Scientist: The target is an L1 transposable element RRM domain-containing protein from Clupeocephala, possibly just one domain of it.

Target sequence: MPSKKQGKKDVAEGESAAETAGSMEEASSTASNDPVLLAIESLRLELGKVTTDIKESLKGEIATLERKIDAKFDAMQLIINDHRTTLEHLEQTVTASSDAVTKLQAHVKSLSEQVSELTEKCIDLEGRSKRQNIRIAGIREGLENGQGAREFVAKLLMEVLELDELPVLDRAHRALRSRPEDSDPPRQFIAQVHHGHTMENIMRKVSSQRKLTFNGRSIQIFRDYPSAVVKRRAAFARVRQILRDKPGVKFGILYPAKLRVMYSEGEKLFTDANEAWKFAIEQFGTNK

Starting minibinder: RRRRRRFDRLVQQLREQLAEYVREPRENGEPISPSGVQAIMQEFFNAFNDDDDDDDDDFGDDDNENEYLFDLFIFLLAQEGGMSADEAVSLFYS

Backbone model:
């Protein structure tokens, strides 16, 4: 309802005409006692009263509406303030949780580093304890025939590798599983060589000979590496396949698992198989 | 070149033998027997050594070929057996 529509003052023109009529009646005032004039005066007074009553009723209704609006506004304010308090508590809780997560993340990082350091130490200690151990595969069950395992293995090593003297072994035994059937492959021997130089001589002779035989059967001799060391060495398997195809390249793995590559431009060492792979492809990859 | 093709064929034969050996135990959820693994390893070493009587060429040279063959065997056993290299070594050492 636009308040600008009050600008249609048609009512104002009617009000002027009514005022002009009122002036004519004023000339015949109280002296006349005209019944029509008394009736008009009574109607005018009654209309003034109705107008006043309507105004007072509207003022009352507006006051009532104003009280209702104020009450609703006050109720909404209480709800808003309650929400504000709840949000403040939530913000405090979220901040405390965020701080706890940050602290826990730092602890996890520190513990992860400690686990890594301890794992490397355990692998190193296991490698040191096994440093002078060898494994011998392919020796038929029962060939020791009542002989002590140390004496049998020592004699086997001297014969197969053509050693100058009988190697001193601290211990020798078969793998600890149940004796297999004679038709199944034999259990490996595990032997600890007493002297470091004897161990080195044995492994040098093993690596210089392609085929080792004992009693007409093929045998293999390996270092007894920790499984974690073998895993790291095996990660280079694909790289070593590439290098095997390249003339003039020498390569090998240094203990525990460092790939050494010697080629025309020098020498490279790798501890990471992916890095070694990228190098091998770039340096010796397919002819492009 | 002829040696490279022979070696690739031996490696493929080894892969196929390992895959066939581990197939039934893996399908049945049974442990893989160490005896069969060791037998396959010996066949691989024998085949490699018997066929390389003329190996004095100037192609790439691993300074410890037996250890390379062992590491390659463990890699392939782990791959075909669906296990880690640690598990493959433990199986072989059993």
């Amino acid at each position: 309802m636009p308040s600008k529509k009050q600008g249609k003052k048609d009512v104002a023109e009617g009000e002027s005409a009514a005022e002009t009529a009122g002036s004519m009646e004023e000339a015949s005032s109280t002296a006349s006692n005209d019944p029509v004039l008394l009736a008009i005066e009574s109607l005018r007074l009654e209309l003034g009263k109705v107008t006043t009553d309507i105004k007072e009723s509207l003022k009352g209704e507006i006051a009532t509406l104003e009280r209702k609006i104020d009450a609703k506004f006050d109720a909404m304010q209480l709800i808003i303030n309650d929400h504000r308090t709840t949000l403040e508590h939530l913000e405090q809780t979220v901040t405390a949780s965020s701080d706890a997560v940050t602290k826990l993340q730092a602890h996890v990082k520190s513990l992860s580093e400690q686990v890594s350091e301890l794992t490397e130490k355990c692998i190193d200690l296991e490698g040191r304890s096994k440093r002078q151990n060898i494994r011998i595969a392919g020796i038929r069950e029962g060939l020791e025939n009542g002989q002590g395992a140390r004496e049998f293995v020592a004699k086997l090593l001297m014969e197969v590798l053509e050693l100058d003297e009988l190697p001193v072994l601290d211990r020798a035994h078969r793998a600890l599983r149940s004796r297999p059937e004679d038709s199944d492959p034999p259990r490996q021997f595990i032997a600890q060589v007493h002297h470091g130089h004897t161990m080195e001589n044995i492994m040098r002779k093993v690596s210089s000979q392609r085929k080792l035989t004992f009693n007409g059967r093929s045998i293999q001799i390996f270092r007894d590496y920790p499984s974690a060391v073998v895993k790291r060495r095996a990660a280079f398997a694909r790289v070593r396949q590439i290098l095997r195809d390249k003339p003039g390249v020498k390569f090998g793995i240094l203990y525990p698992a460092k790939l050494r590559v010697m080629y025309s431009e020098g020498e490279k060492l790798f501890t990471d198989a992916n890095e070694a792979w990228k190098f091998a492809i770039e340096q010796f990859g397919t002819n492009k | 070149r002829r040696r490279r093709r022979r070696f690739d064929r031996l490696v493929q034969q080894l892969r196929e033998q390992l895959a066939e050996y581990v197939r039934e135990p893996r399908e049945n959820g049974e442990p893989i027997s160490p005896s069969g693994v060791q037998a396959i390893m010996q066949e691989f070493f024998n085949a490699f050594n018997d066929d390389d009587d003329d190996d004095d060429d100037d192609f790439g040279d691993d300074d410890n070929e037996n250890e390379y063959l062992f590491d390659l065997f463990i890699f392939l056993l782990a791959q075909e057996g669906g296990m880690s290299a640690d598990e493959a070594v433990s199986l072989f050492y059993s």

All structures and binding effects here come from computation rather than measurement.

The first trial is p.Asp71Ser. The binder's Asp71, in helix 3, forms salt bridges with target Arg233 and Arg240. What happens?

Colleague: The design is far less likely to bind, by the model, and has no reliable placement on the target. Serine is short and neutral, so it probably cannot hold those arginines.

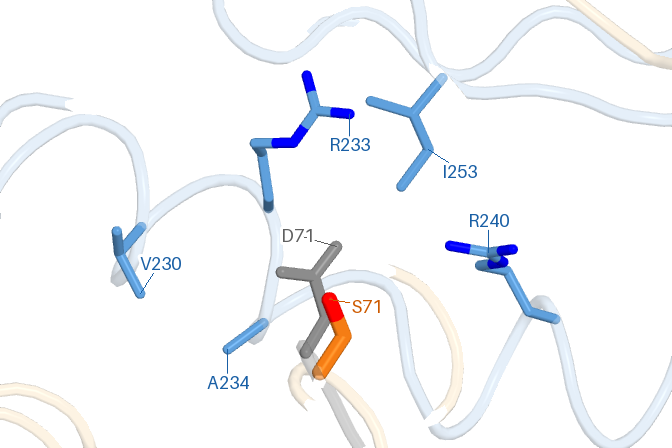
Close-up of p.Asp71Ser near target Arg233 and Arg240, with the old side chain gray, the new one orange and target residues blue. Only one of the repeated predictions is pictured each time, with dashes for its possible hydrogen bonds; the discussion ignores those that don't recur across predictions.

Scientist: And p.Asp61Glu+p.Asp63Gly? Both loop aspartates make backbone hydrogen bonds to target Phe251, and Asp61 also to Val249.

Colleague: The pair is expected to hurt. Glu61 reaches target Arg240, Gly63 only grazes Ser207, and neighboring binder residues take over the backbone bonds to Phe251. The shifted loop may fit less well, but neither mutation can be singled out.

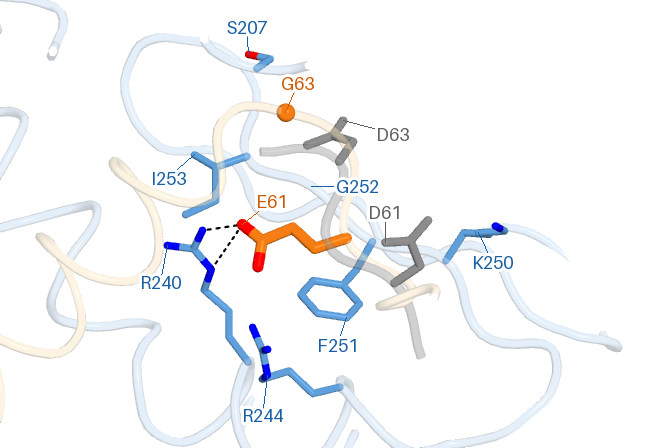
The p.Asp61Glu+p.Asp63Gly sites with target Ser207, Arg240 and Phe251.

Scientist: In helix 4, binder Val89 rests against target Ser227 and Val230. What does p.Val89Gly do?

Colleague: It is expected to reduce affinity. Gly89 hardly reaches target Val230. Removing the side chain probably leaves a gap, and glycine also tends to loosen helices.

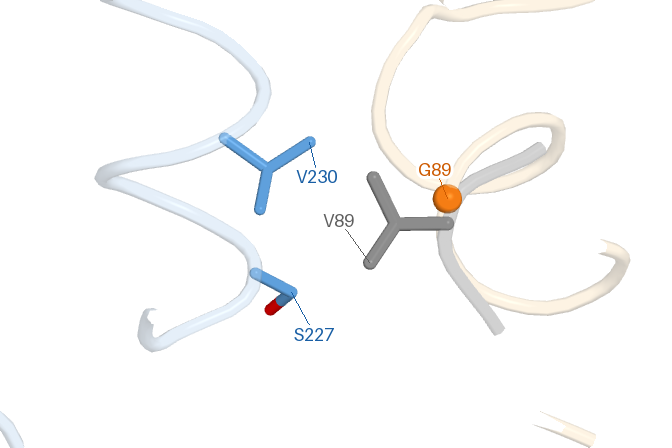
The p.Val89Gly site beside target Ser227 and Val230.

Scientist: Next is p.Glu67Asp, in helix 3. Glu67 pairs with target Arg223 and Arg233, and both lies against and hydrogen-bonds to Tyr225.

Colleague: By the model, this variant is less likely to bind. Asp67 just brushes target Tyr225 and Arg233. It keeps the charge but is a carbon shorter, which suggests that reach matters here.

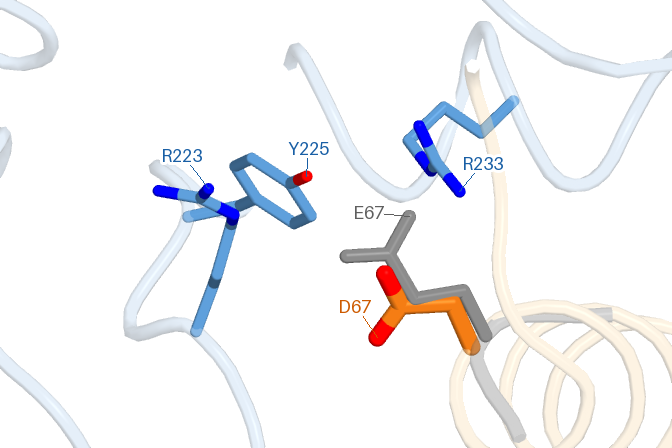
Target Arg223, Tyr225 and Arg233 around p.Glu67Asp.

Scientist: What about p.Asp52Trp+p.Glu67Tyr? That changes the same glutamate, along with helix 2's Asp52, which forms a salt bridge with target Arg210.

Colleague: Together they are expected to hurt badly. Trp52 leans on target Arg210, while Tyr67 lies against Met203, Phe222, Arg223 and Tyr225 and bonds to Arg223's backbone. Aromatic packing apparently fails to replace the lost charge pairs, though each mutation's share is unknown.

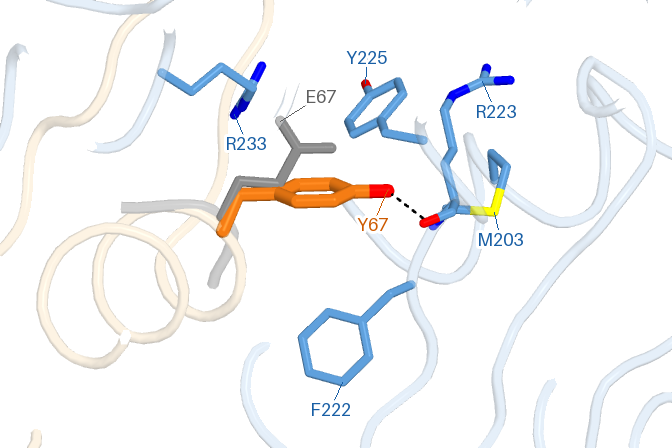
The p.Glu67Tyr site among target Met203, Phe222, Arg223, Tyr225 and Arg233.

Scientist: Then comes p.Asp61Asn+p.Asp71Lys. Asp61 has those backbone bonds to target Val249 and Phe251, and Asp71 pairs with Arg233 and Arg240.

Colleague: A large drop in affinity is expected, and no dependable complex emerges. Lysine would put a positive charge beside the target's arginines. That fits the serine result, although Asn61 could contribute too.

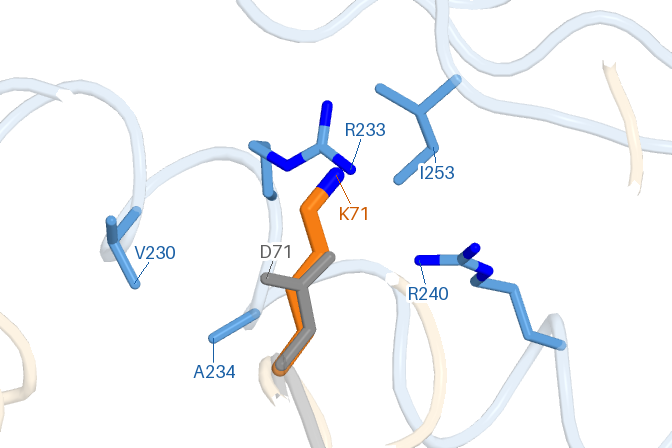
The p.Asp71Lys variant overlaid on the earlier design's pose, near target Arg233 and Arg240.

Scientist: How does p.Glu67Leu fare, replacing the partner of target Arg223, Tyr225 and Arg233 with a hydrophobic residue?

Colleague: The model makes binding much less likely and leaves the binder's position uncertain. Leucine offers neither charge nor a side-chain hydrogen bond, and this polar site probably needs them.

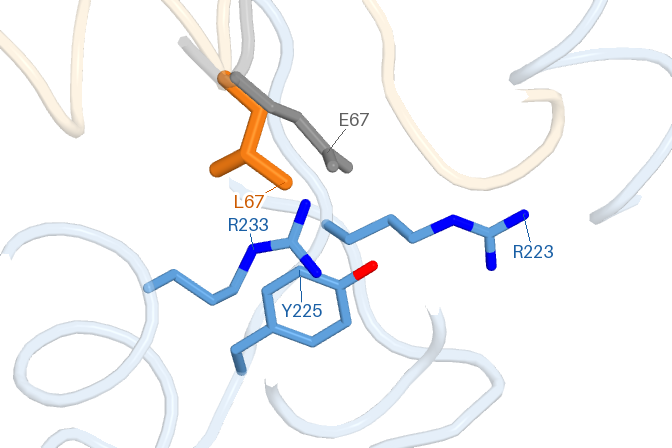
The p.Glu67Leu site with target Arg223, Tyr225 and Arg233.

Scientist: Back in the loop, the trial is p.Phe59Ser+p.Gly60Asn. Phe59 sits against target Pro247, and Gly60 bonds backbone to backbone with Lys246.

Colleague: Affinity is expected to fall. Ser59 skims target Arg244 and Lys250, while Asn60 hydrogen-bonds to the backbone at Leu243, Asp245, Val249 and Phe251. Those bonds may not repay the loss of the ring or of glycine's flexibility.

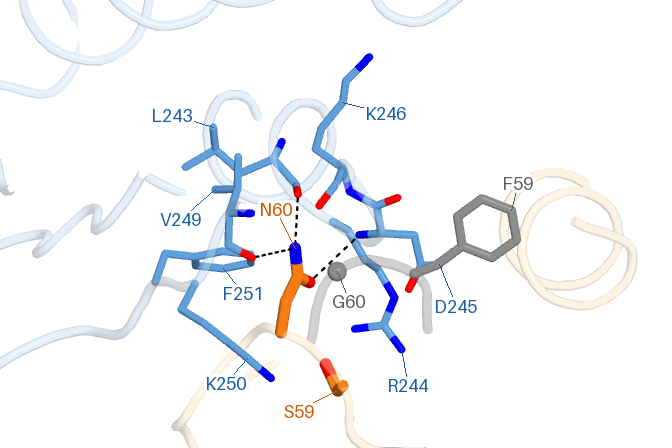
The p.Phe59Ser+p.Gly60Asn sites beside target Leu243, Arg244, Asp245, Val249 and Phe251.

Scientist: And p.Phe7Leu+p.Ser35Ala? Phe7, in helix 1, contacts target Arg244, while helix 2's Ser35 lightly touches Asp184 and Pro185.

Colleague: That combination is expected to hurt. Leu7 still meets target Arg244, and Ala35 grazes Pro185. An aromatic ring may suit arginine's flat charged group better, but the contacts don't settle the cause.

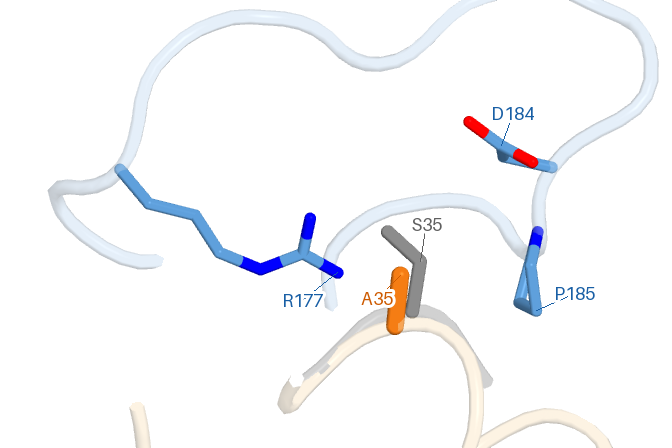
Target Arg177, Asp184 and Pro185 near p.Ser35Ala.

Scientist: What does p.Glu67Ile do at the site facing target Arg223, Tyr225 and Arg233?

Colleague: It is expected to reduce affinity sharply, with no trustworthy arrangement of the two proteins. As with leucine, a nonpolar side chain presumably leaves the arginines without a partner.

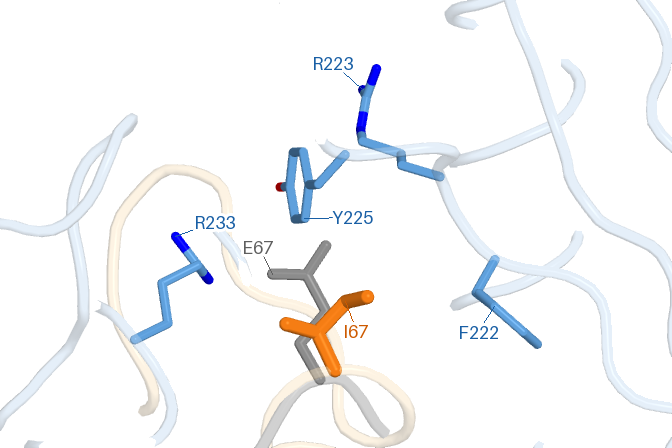
The p.Glu67Ile site with target Phe222, Arg223, Tyr225 and Arg233.

Scientist: Consider p.Asp62Ala+p.Glu65Asp. The loop's Asp62 pairs with target Arg240 and touches Phe251. Glu65, in helix 3, bridges Arg210 and Arg244.

Colleague: This design is less likely to bind, by the model. Ala62 makes a backbone bond to target Phe251, and binder Asp63 picks up Arg240, but Asp65 has no lasting target contact. Losing the glutamate's salt bridges may be the cost.

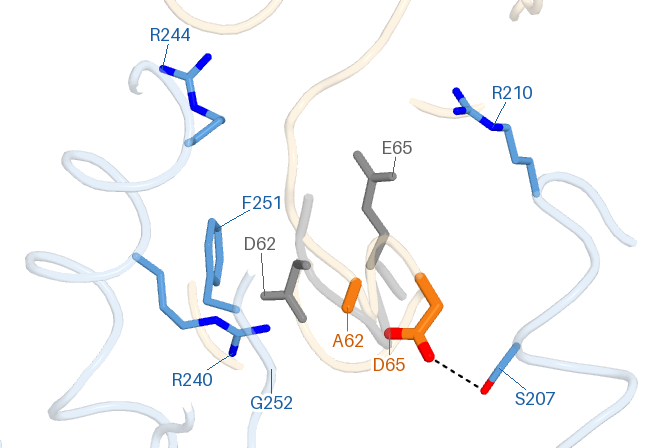
The p.Asp62Ala+p.Glu65Asp sites with target Arg210, Arg240, Arg244 and Phe251.

Scientist: What about p.Glu65Asp alone, facing target Arg210 and Arg244?

Colleague: It too is expected to hurt. Asp65 again fails to hold either arginine, probably because it is too short. This mutation could therefore account for the previous result. The starting design remains the running best.

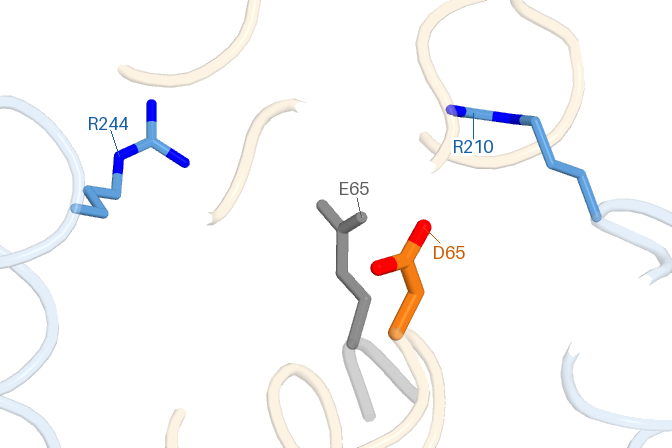
Target Arg210 and Arg244 beside p.Glu65Asp.

Scientist: Next is p.Asn66Glu+p.Asp86Lys. Helix 3's Asn66 brushes target Val206, Gln209 and Arg210, and helix 4's Asp86 forms a salt bridge with Lys231.

Colleague: Binding becomes far less likely in the model, which finds no convincing way to seat the binder. Lys86 might repel target Lys231, or Glu66 might fit poorly. This trial cannot separate them.

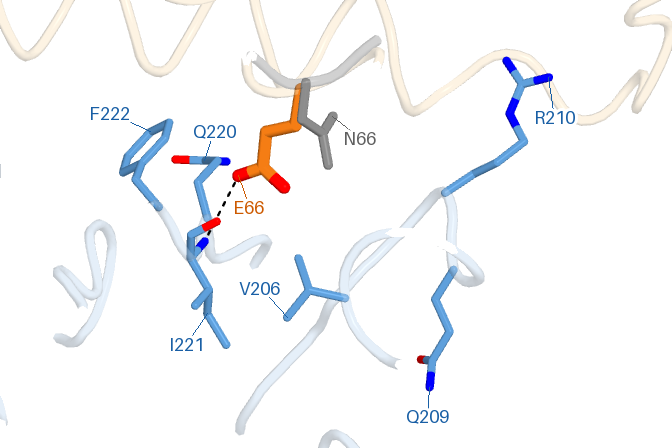
The p.Asn66Glu site near target Val206, Gln209, Arg210 and Phe222.

Scientist: In helix 2, binder Asn49 hydrogen-bonds to the backbone of target Arg210. How does p.Asn49Ala turn out?

Colleague: It is expected to enhance affinity, and becomes the running best. Ala49 nestles against target Lys211, and binder Phe92 gains contacts with Gln188 and Phe222. Alanine favors helices and may allow a snugger fit. Binder Asp52 loses its salt bridge to target Arg210, as in several unfavorable trials, so that loss alone is a poor guide.

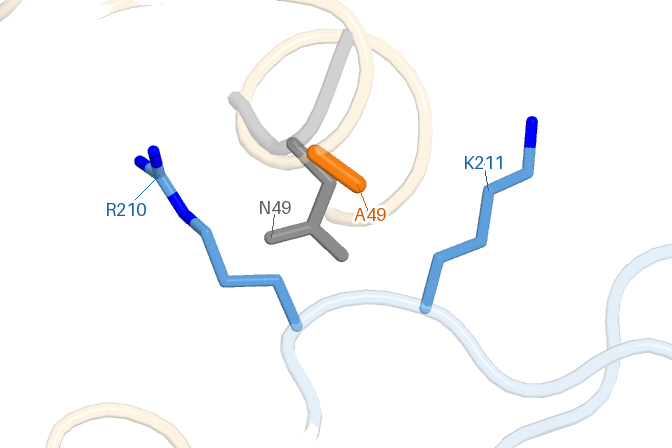
The p.Asn49Ala site against target Arg210 and Lys211.

Scientist: On that background comes p.Asp52Met+p.Tyr93Trp. Asp52 now has no stable target contact. Helix 4's Tyr93 lies against target Arg135 and hydrogen-bonds with it and with Tyr225's backbone.

Colleague: The pair is expected to help, and is carried forward in the running best. Met52's backbone bonds to target Arg210. Trp93 spreads across target Arg135, Gln188 and Phe222, with a backbone bond to Gln188. The larger ring plausibly covers this surface better, but either mutation could be responsible.

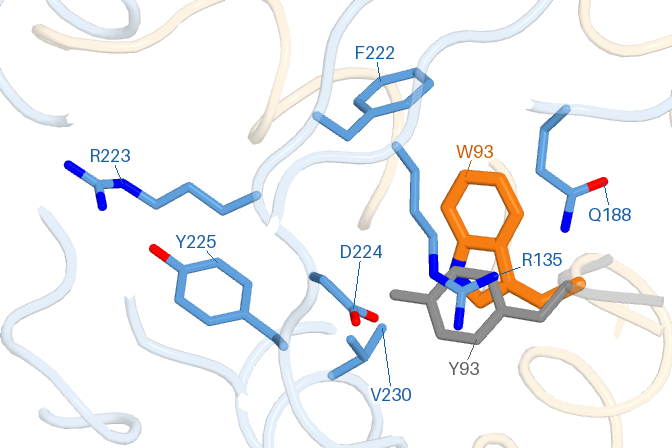
The p.Tyr93Trp site with target Arg135, Gln188, Phe222 and Tyr225.

Scientist: What about p.Ala39Arg, where the helix 2 alanine touches target Pro185?

Colleague: Expected affinity is about the same, so the running best stands. Arg39 keeps that contact and adds a salt bridge to target Asp184. Pairing with a loop that is probably exposed to water may gain little.

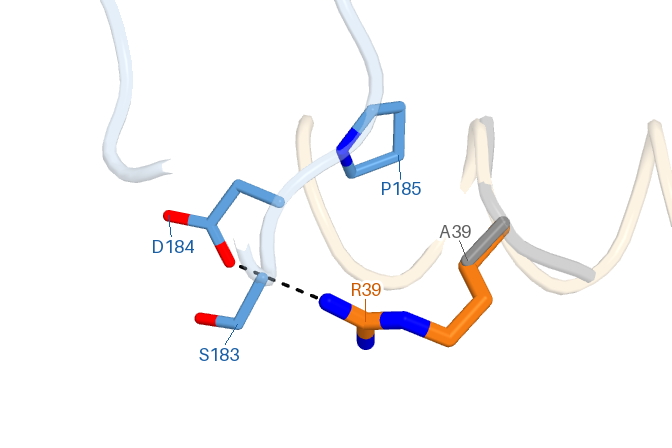
Target Ser183, Asp184 and Pro185 around p.Ala39Arg.

Scientist: And p.Phe7Trp+p.Asp86Gln? Phe7 contacts target Arg244, while Asp86 touches Ser227 and pairs with Lys231.

Colleague: By the model, the design is about as likely to bind, and neither mutation is kept. Trp7 retains target Arg244 and adds a hydrogen bond to Gln241. Gln86 lies against target Ser227, Ala228 and Lys231 without the salt bridge. That bridge may be dispensable, or tryptophan may offset its loss.

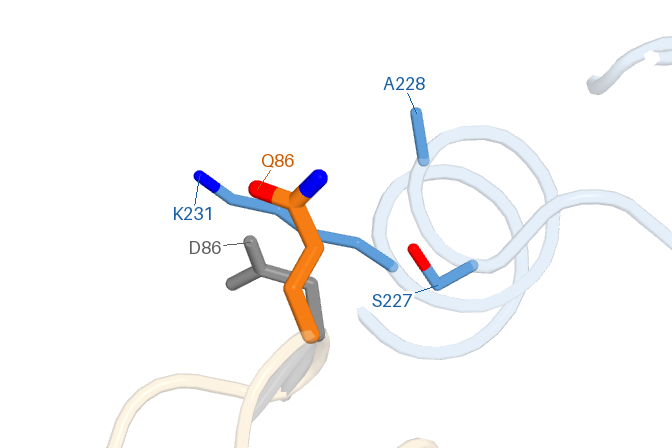
The p.Asp86Gln site beside target Ser227, Ala228 and Lys231.

Scientist: Which design comes out best overall?

Colleague: The one carrying p.Asn49Ala+p.Asp52Met+p.Tyr93Trp. By the model, it is more likely to bind than the starting design, and its interface is predicted with confidence.

Final sequence: RRRRRRFDRLVQQLREQLAEYVREPRENGEPISPSGVQAIMQEFFNAFADDMDDDDDDFGDDDNENEYLFDLFIFLLAQEGGMSADEAVSLFWS

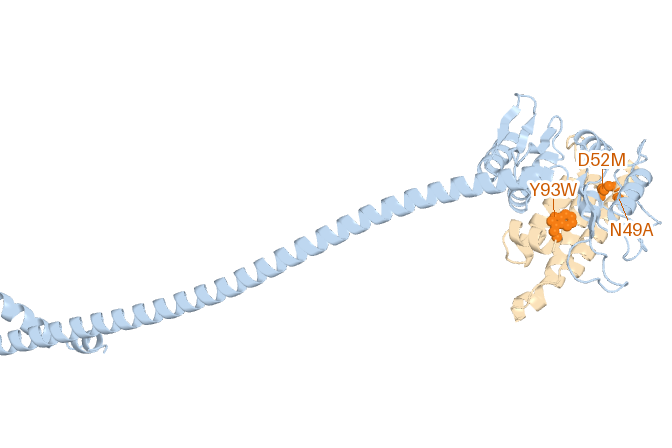
The whole final complex, with the target pale blue, the binder pale orange and side chains that differ from the start as orange spheres.

Scientist: So what does this target want from a binder?

Colleague: The predictions favor acidic side chains on helix 3 that reach the target's arginines. Binder Asp71 serves target Arg233 and Arg240, Glu67 serves Arg233 and Tyr225, and Glu65 serves Arg210. At binder positions 65 and 67, glutamate's length appears to matter as well as its charge.

They also favor nonpolar packing nearby: binder Val89 against target Val230, a small Ala49 against Lys211, and Trp93 across Arg135, Gln188 and Phe222, though Trp93 is only assessed together with Met52. Binder Phe45, Phe70 and Phe75 add packing in the modelled complex but are never varied.

They argue against shortening those glutamates, removing the charge at binder position 67 or 71, or putting glycine at 89. With less certainty, they discourage lysine facing the target's basic residues and reworking the loop from 59 to 63. An added hydrogen bond or salt bridge does not by itself promise better predicted binding.